# A nanobody against the ribonuclease P protein

A glutamine on a helix of the Enterobacterales ribonuclease P protein component sits at the heart of this site, where the starting nanobody's CDR1 and CDR3 loops meet. The structures and effects on binding described here are a model's estimates, not measurements.

Target sequence: MSQFGLSRELRLLTTRHFKFVFEYPKRVSTRYITILSRFNKRNHPRIGLTVSKKNIKYAHERNRVKRLIRDSFRKNQYQLAEMDFIVIAKIGVSKVDNNELTGILERLWHHHYRLHQKY

Starting binder: EVQLVESGGGLVQTGDSLRLSCAASGSISSFNVLAWFRQAPGKQRELVARVFRDGEIRYADFAKVRFTISRDTAKQTVYLQMSSLRPEDTAVYYCAVFRFSSSYWGQGTQVTVSS

Predicted starting complex, target first:
């Protein structure tokens, strides 16, 4: 089910996985979402989420944001380079509707795609 | 919207080669990634190979030596050349193309490798 869902191998699971990206990231930011990336040594991208109570007070809003981020990654994973990504939800993001948030994420995936392609 | 039709599958013997073709109903150059996947009975569908818009190619580990993905943008066709086939390569092979937030999939072509 790895192609249809977000399997364990596609996820950053440990503090060490997150620390790896934080040490030397490429960073692309918007008002509501930052995506960090770093090349890994695997055949596929991975994703980790930072969706905190500090930035999003209510649990259902955090769950909505997490779901949208995971769905966006799953739909776009085959276009991403072999990088570990951390998606950081920033303050105010809970006020962004589903369509706008999906558009923000898509533009950020595209930006990271272009950072690693030649023109 | 793009339709994809795979062809070239069949029954072959261990050690044989096959070339799979994927005909697209529209321009394949508009997609970021063209890919082949496969699904054996009772198993999850798995990535075999990708070619990116800039020409970069990525293979699954099992495919790196024996399989070659290519494209012909004039014919709107994606190919998978398979060599040194083994019984474990038996699967339905699917062609797929990807834009951000969009994917299109073929119906698949059966490859059966007998001992």
């Amino acid at each position: 089910m790895s192609q249809f869902g977000l399997s364990r191998e596609l996820r950053l699971l440990t503090t060490r996985h997150f620390k790896f990206v934080f040490e030397y990231p490429k960073r692309v930011s918007t008002r509501y979402i930052t995506i960090l990336s770093r090349f890994n040594k695997r055949n596929h991208p991975r994703i980790g989420l930072t969706v905190s109570k500090k930035n999003i007070k209510y649990a259902h809003e955090r769950n909505r944001v997490k779901r949208l981020i995971r769905d966006s990654f799953r739909k776009n994973q085959y276009q991403l380079a072999e990088m570990d990504f951390i998606v950081i939800a920033k303050i105010g993001v809970s006020k962004v509707d589903n369509n706008e948030l999906t558009g923000i994420l898509e533009r950020l995936w595209h930006h990271h795609y272009r950072l690693h392609q030649k023109y | 919207e793009v339709q994809l039709v795979e062809s070239g599958g069949g029954l072959v013997q261990t050690g044989d080669s096959l070339r799979l073709s994927c005909a697209a109903s529209g321009s394949i150059s508009s997609f970021n990634v063209l890919a082949w996947f496969r699904q054996a009975p009772g198993k999850q569908r798995e990535l075999v190979a990708r070619v990116f818009r800039d020409g970069e190619i990525r293979y699954a580990d099992f495919a790196k030596v024996r399989f070659t993905i290519s494209r012909d943008t004039a014919k709107q066709t994606v190919y998978l050349q398979m060599s040194s086939l083994r019984p474990e390569d038996t699967a339905v092979y699917y062609c797929a193309v990807f834009r951000f937030s969009s994917s299109y999939w073929g119906q698949g072509t059966q490859v059966t490798v007998s001992s």

Numbering runs sequentially along each chain rather than by an antibody scheme, and the glutamine is target Q79. Residues belong to the binder unless marked as the target's. Each step alters the parent sequence, the best design so far.

## The loops facing target Y78, Q79 and E82

V33 rests on target Q79, F98 on target Y78 and Q79, and R53 grazes target Y113. F100 spreads across target N76, Q79, E106, W109, H110 and Y113. Good or bad for binding: V33L, R53L, F98G and F100Y together?

Very bad, the prediction says, and no reliable pose emerges. Losing the F98 ring may matter, but the swaps cannot be separated.

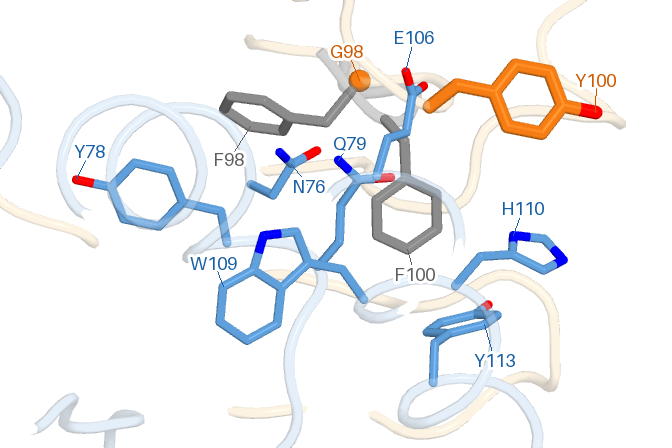
F100Y and F98G overlaid on the parent pose near target Y78, Q79 and H110, with old side chains gray, new ones orange and target residues blue. Dashes in these pictures mark polar contacts in a single prediction; the description keeps to bonds found in a majority of the models.

V33H puts an imidazole where valine meets target Q79. Is binding increased, decreased or unchanged?

Decreased, as modelled, with the binder's placement uncertain. Histidine may be too bulky or polar here.

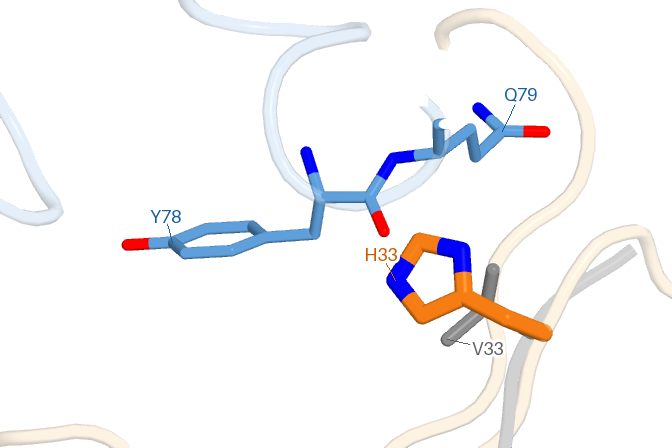
V33H overlaid on the parent pose beside target Y78 and Q79.

D54 brushes target Q117 and K118, R58 forms a salt bridge with target E82, and the R99 and F100 backbones hydrogen-bond to target Q79. Are D54S, R58P, R99K and F100E together expected to increase affinity?

No; little change is expected, and the parent sequence stays. In a shifted pose, P58 leans on target E82, while E100 keeps the backbone bond without the ring's packing. New contacts, including F52 against target L80, may offset the losses.

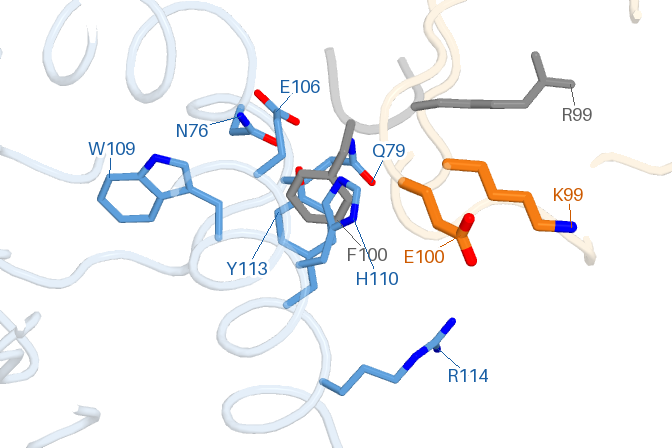
F100E and R99K near target Q79, H110 and Y113.

N32 hydrogen-bonds to target Q79 and, like F52, touches target Y113. D54 skims target Q117 and K118, and F98 covers target Y78 and Q79. Would you keep or drop a variant with N32F, F52L, D54S and F98A?

Drop it; predicted binding suffers badly, with no dependable pose. Removing the rings at 52 and 98 could be responsible, though neither is isolated.

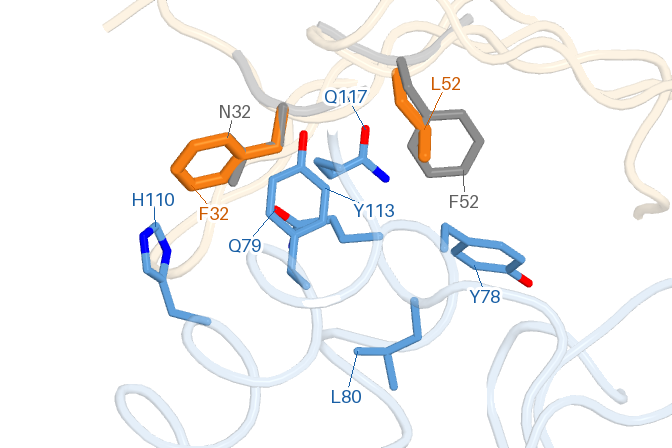
N32F and F52L overlaid on the parent pose near target Q79 and Y113.

R50 hydrogen-bonds to the backbone of target Y78 and L80 and joins R58 in pairing with target E82. E56 has no steady partner, and the S101 backbone bonds to target N76. How does a variant with R50W, E56S, R58K and S101H compare with the parent sequence?

Its computed affinity falls far short, and its contacts are unresolved. One possible cause is that tryptophan cannot reproduce R50's charged network.

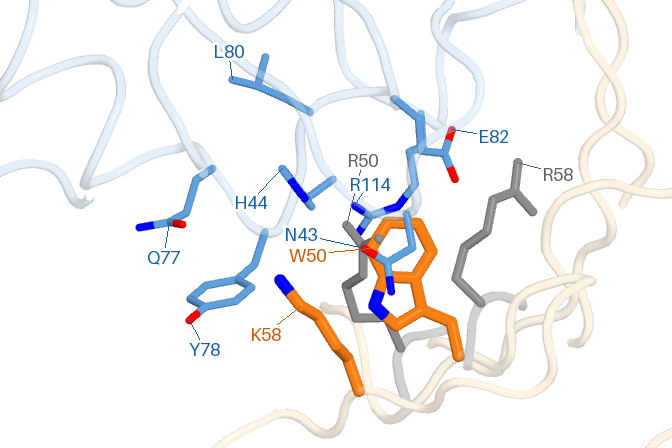
R50W and R58K near target Y78, L80 and E82.

R58M alone removes a charge that pairs with target E82. Does it cost anything?

Yes, some predicted binding is lost, and the pose becomes uncertain. Methionine keeps much of arginine's length, which suggests that the charged tip matters.

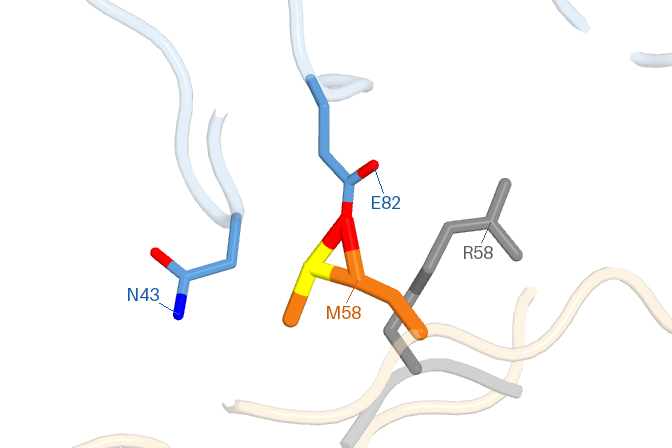
R58M beside target N43 and E82.

S101 bonds to target N76 through its backbone. Good or bad for binding: S101D?

Neither, by prediction, so the swap is not adopted. D101 has no lasting contact, suggesting that this bond contributes little here.

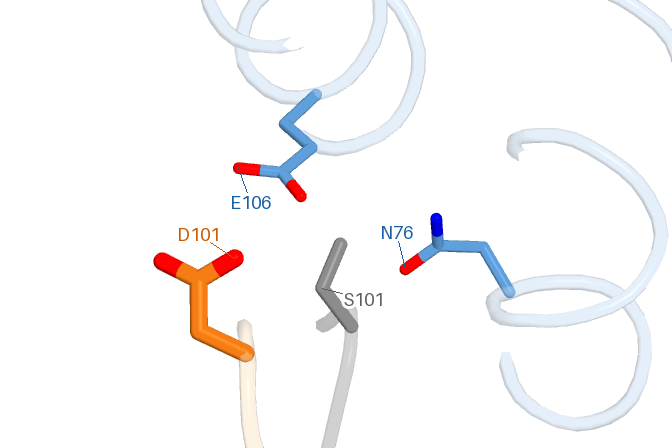
S101D beside target N76 and E106.

V33N replaces the valine against target Q79 with an amide of similar size. Does binding rise, fall or hold?

It is predicted to fall sharply, leaving no trustworthy pose. Since size hardly changes, valine's nonpolar, branched shape probably counts.

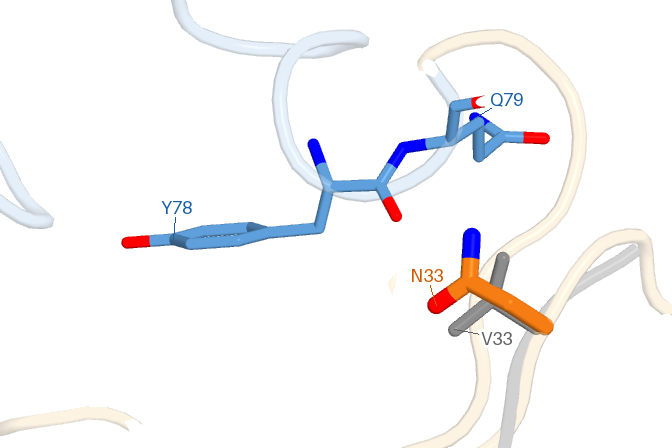
V33N overlaid on the parent pose beside target Y78 and Q79.

F98 lies against target Y78 and Q79. Is F98N expected to increase affinity?

No; a large decrease is expected, and the binder cannot be placed reliably. A short amide probably cannot replace the ring's broad packing surface.

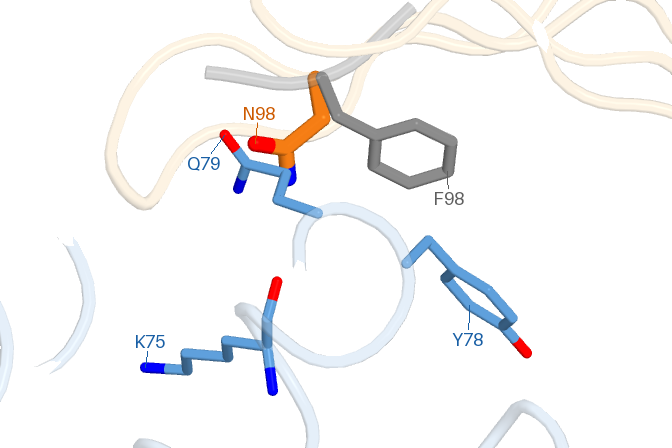
F98N overlaid on the parent pose near target K75, Y78 and Q79.

## The side facing target H110 to L115

F100 reaches from target N76 to target Y113, with its backbone bonded to target Q79. Would you keep F100I or drop it?

Keep it; modelled binding improves greatly, making this the parent sequence. I100 touches only target H110, but the pose shifts, bringing F52 onto target R114 and L115, and N32 onto target L115. The smaller side chain may let the other loops settle better, so a residue with many contacts is not necessarily the best choice.

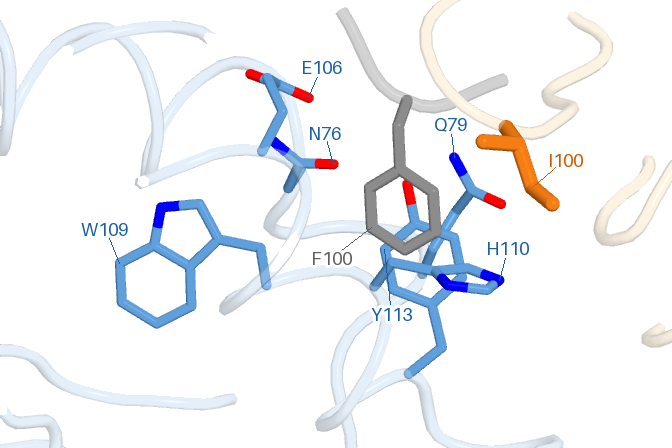
F100I among target N76, Q79, E106, W109, H110 and Y113.

N32 now hydrogen-bonds to target Q79 and touches target L115. How does N32Y compare with the parent sequence?

It outperforms it in predicted affinity and is carried forward. Y32 hydrogen-bonds to target H110 and lies against target H110, Y113 and L115, while S101 gains bonds to target N76. Tyrosine plausibly suits this patch by offering both a ring for packing and a polar tip.

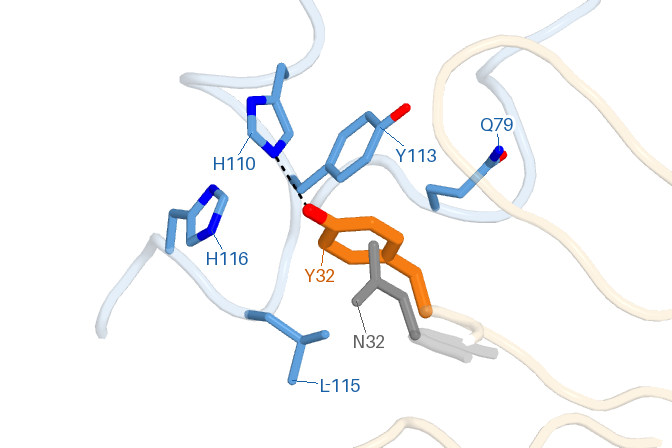
N32Y near target Q79, H110, Y113 and L115.

E56 rests on target R114, and I100 on target E106 and H110. Y59 grazes target N43, and S102 target K75 and Q79. Do E56S, Y59S, I100G and S102K together cost anything?

No, predicted binding improves, and all four enter the parent sequence. The G100 backbone bonds to target Q79, while S56, S59 and K102 lack steady partners. Y32 trades target L115 for target Q79, R58 meets target R114, and S101 meets target K75, although D54 loses a salt bridge to target R114. Glycine may ease CDR3 into place, but the credit belongs to the group.

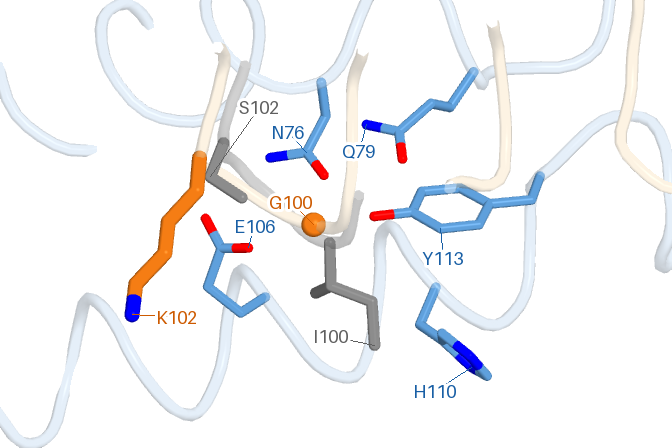
I100G and S102K near target N76, Q79, E106 and H110.

## The CDR2 edge

R58 pairs with target E82 and lies against target R114 despite their like charges. Is binding increased, decreased or unchanged by R58A?

Greatly decreased, as computed. A58 only brushes target N43, E82 and R114, and S101 loses hydrogen bonds to target N76 and E106. The salt bridge probably outweighs the repulsion; the tolerated R58P came with other swaps that may have compensated.

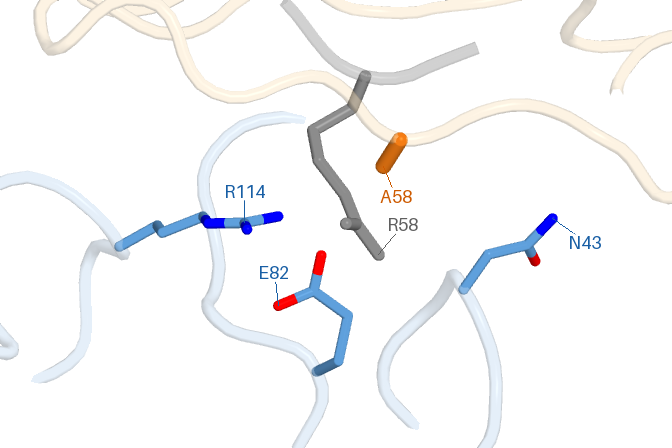
R58A near target N43, E82 and R114.

S56 has no consistent contact with the target. Is S56R expected to increase affinity?

No; a steep decrease is expected. R56 skims target H116 and Q117, while F52 leaves target R114 and L115, and D54 leaves target L115. A long cation near target R114 may push the loop away.

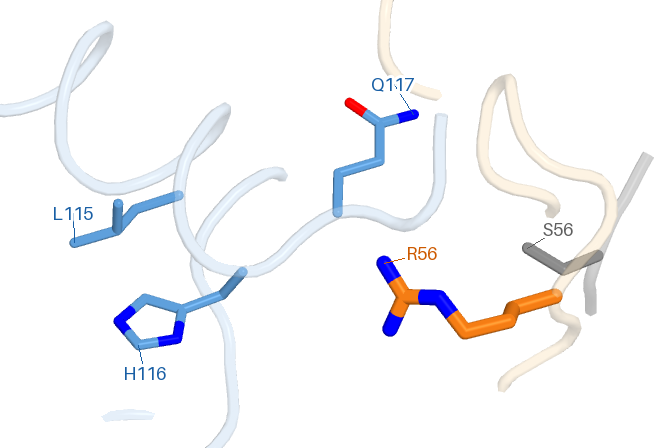
S56R near target L115, H116 and Q117.

## The patches around target Q79 and L115

V33 still sits against target Q79. Would you keep V33S or drop it?

Drop it; predicted binding suffers heavily, with no convincing pose. Larger, similar and smaller polar residues have now all fared worse, pointing to a need for nonpolar packing.

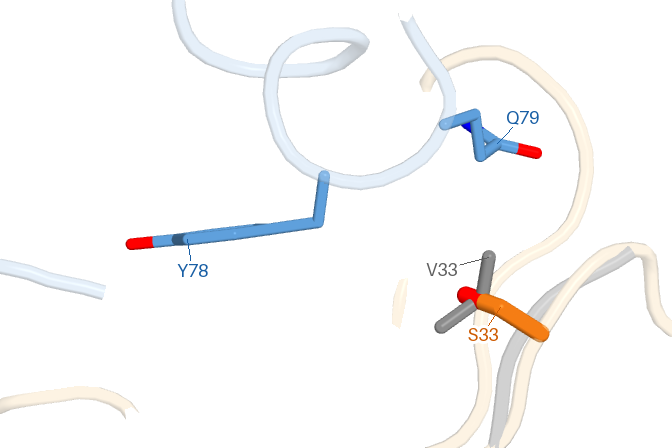
V33S overlaid on the parent pose beside target Y78 and Q79.

D54 leans on target L115. How does D54Y compare with the parent sequence?

It falls far short in modelled affinity. The pose shifts, Y54 finds no steady partner, and F52 loses target R114 and L115. The ring may be too large for this turn to stay seated.

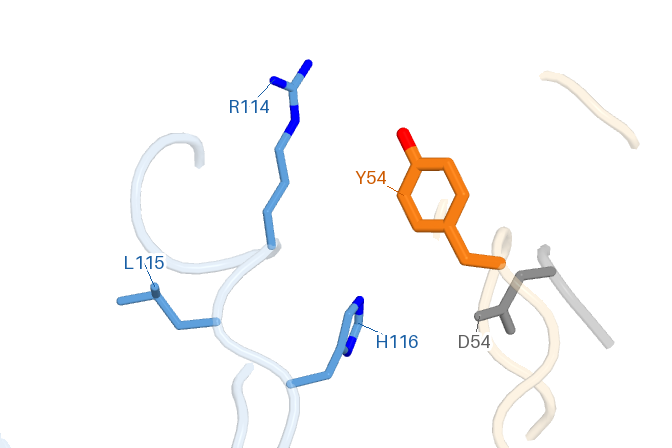
D54Y near target R114, L115 and H116.

F98 covers target Y78 and Q79 in the current parent sequence too. Does F98N cost anything in this setting?

Yes, much of the predicted binding is lost, and the pose is unresolved. The gains elsewhere apparently cannot replace this ring.

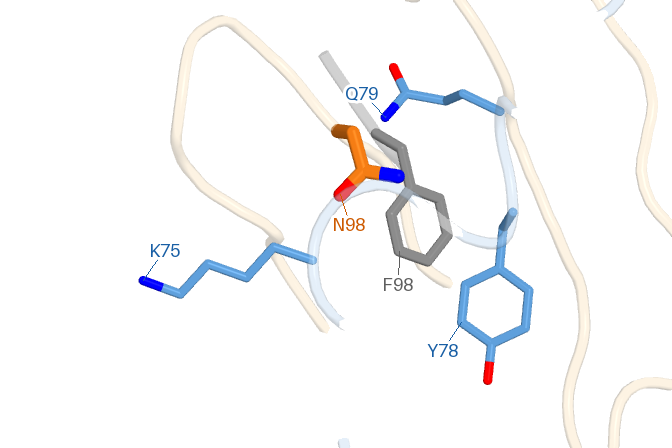
F98N overlaid on the current parent pose near target K75, Y78 and Q79.

F98S puts a small hydroxyl side chain where the ring meets target Y78 and Q79. Good or bad for binding?

Very bad, by prediction, with no reliable placement. Like asparagine, serine probably leaves this surface uncovered.

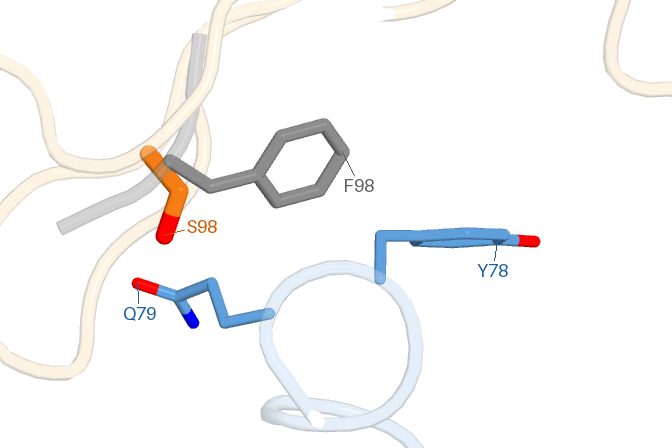
F98S overlaid on the parent pose near target K75, Y78 and Q79.

## The whole interface

The best design carries N32Y, E56S, Y59S, F100G (by way of isoleucine) and S102K. It is predicted to bind far better than the start, with a confidently modelled interface.

Final binder: EVQLVESGGGLVQTGDSLRLSCAASGSISSFYVLAWFRQAPGKQRELVARVFRDGSIRSADFAKVRFTISRDTAKQTVYLQMSSLRPEDTAVYYCAVFRGSKSYWGQGTQVTVSS

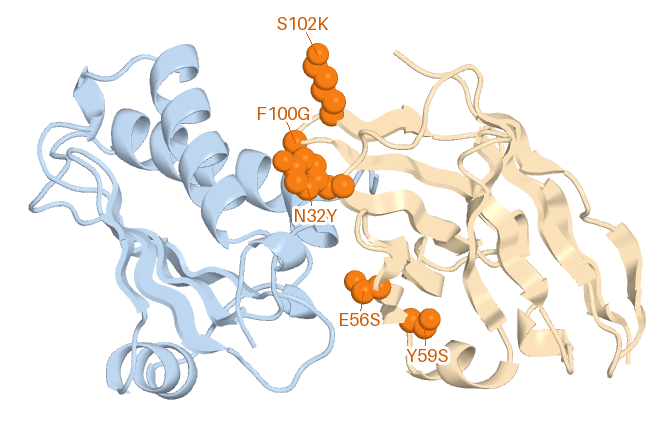
The final complex, with the target pale blue, the binder pale orange and side chains that differ from the start as orange spheres.

The predictions favor a nonpolar cover over target Y78 and Q79: an aromatic ring at 98 and valine at 33, supported by framework F37 and L47, with R50 bonding to the target backbone. They favor tyrosine at 32 for target H110 and Y113, arginine at 58 for target E82, and F52 seated on target R114 and L115. Position 100 does better with less bulk than phenylalanine, whether isoleucine or, alongside other swaps, glycine.

They argue against polar residues at 33, small polar replacements at 98, removing the charge at 58 on its own, and bulky additions such as tyrosine at 54 or arginine at 56.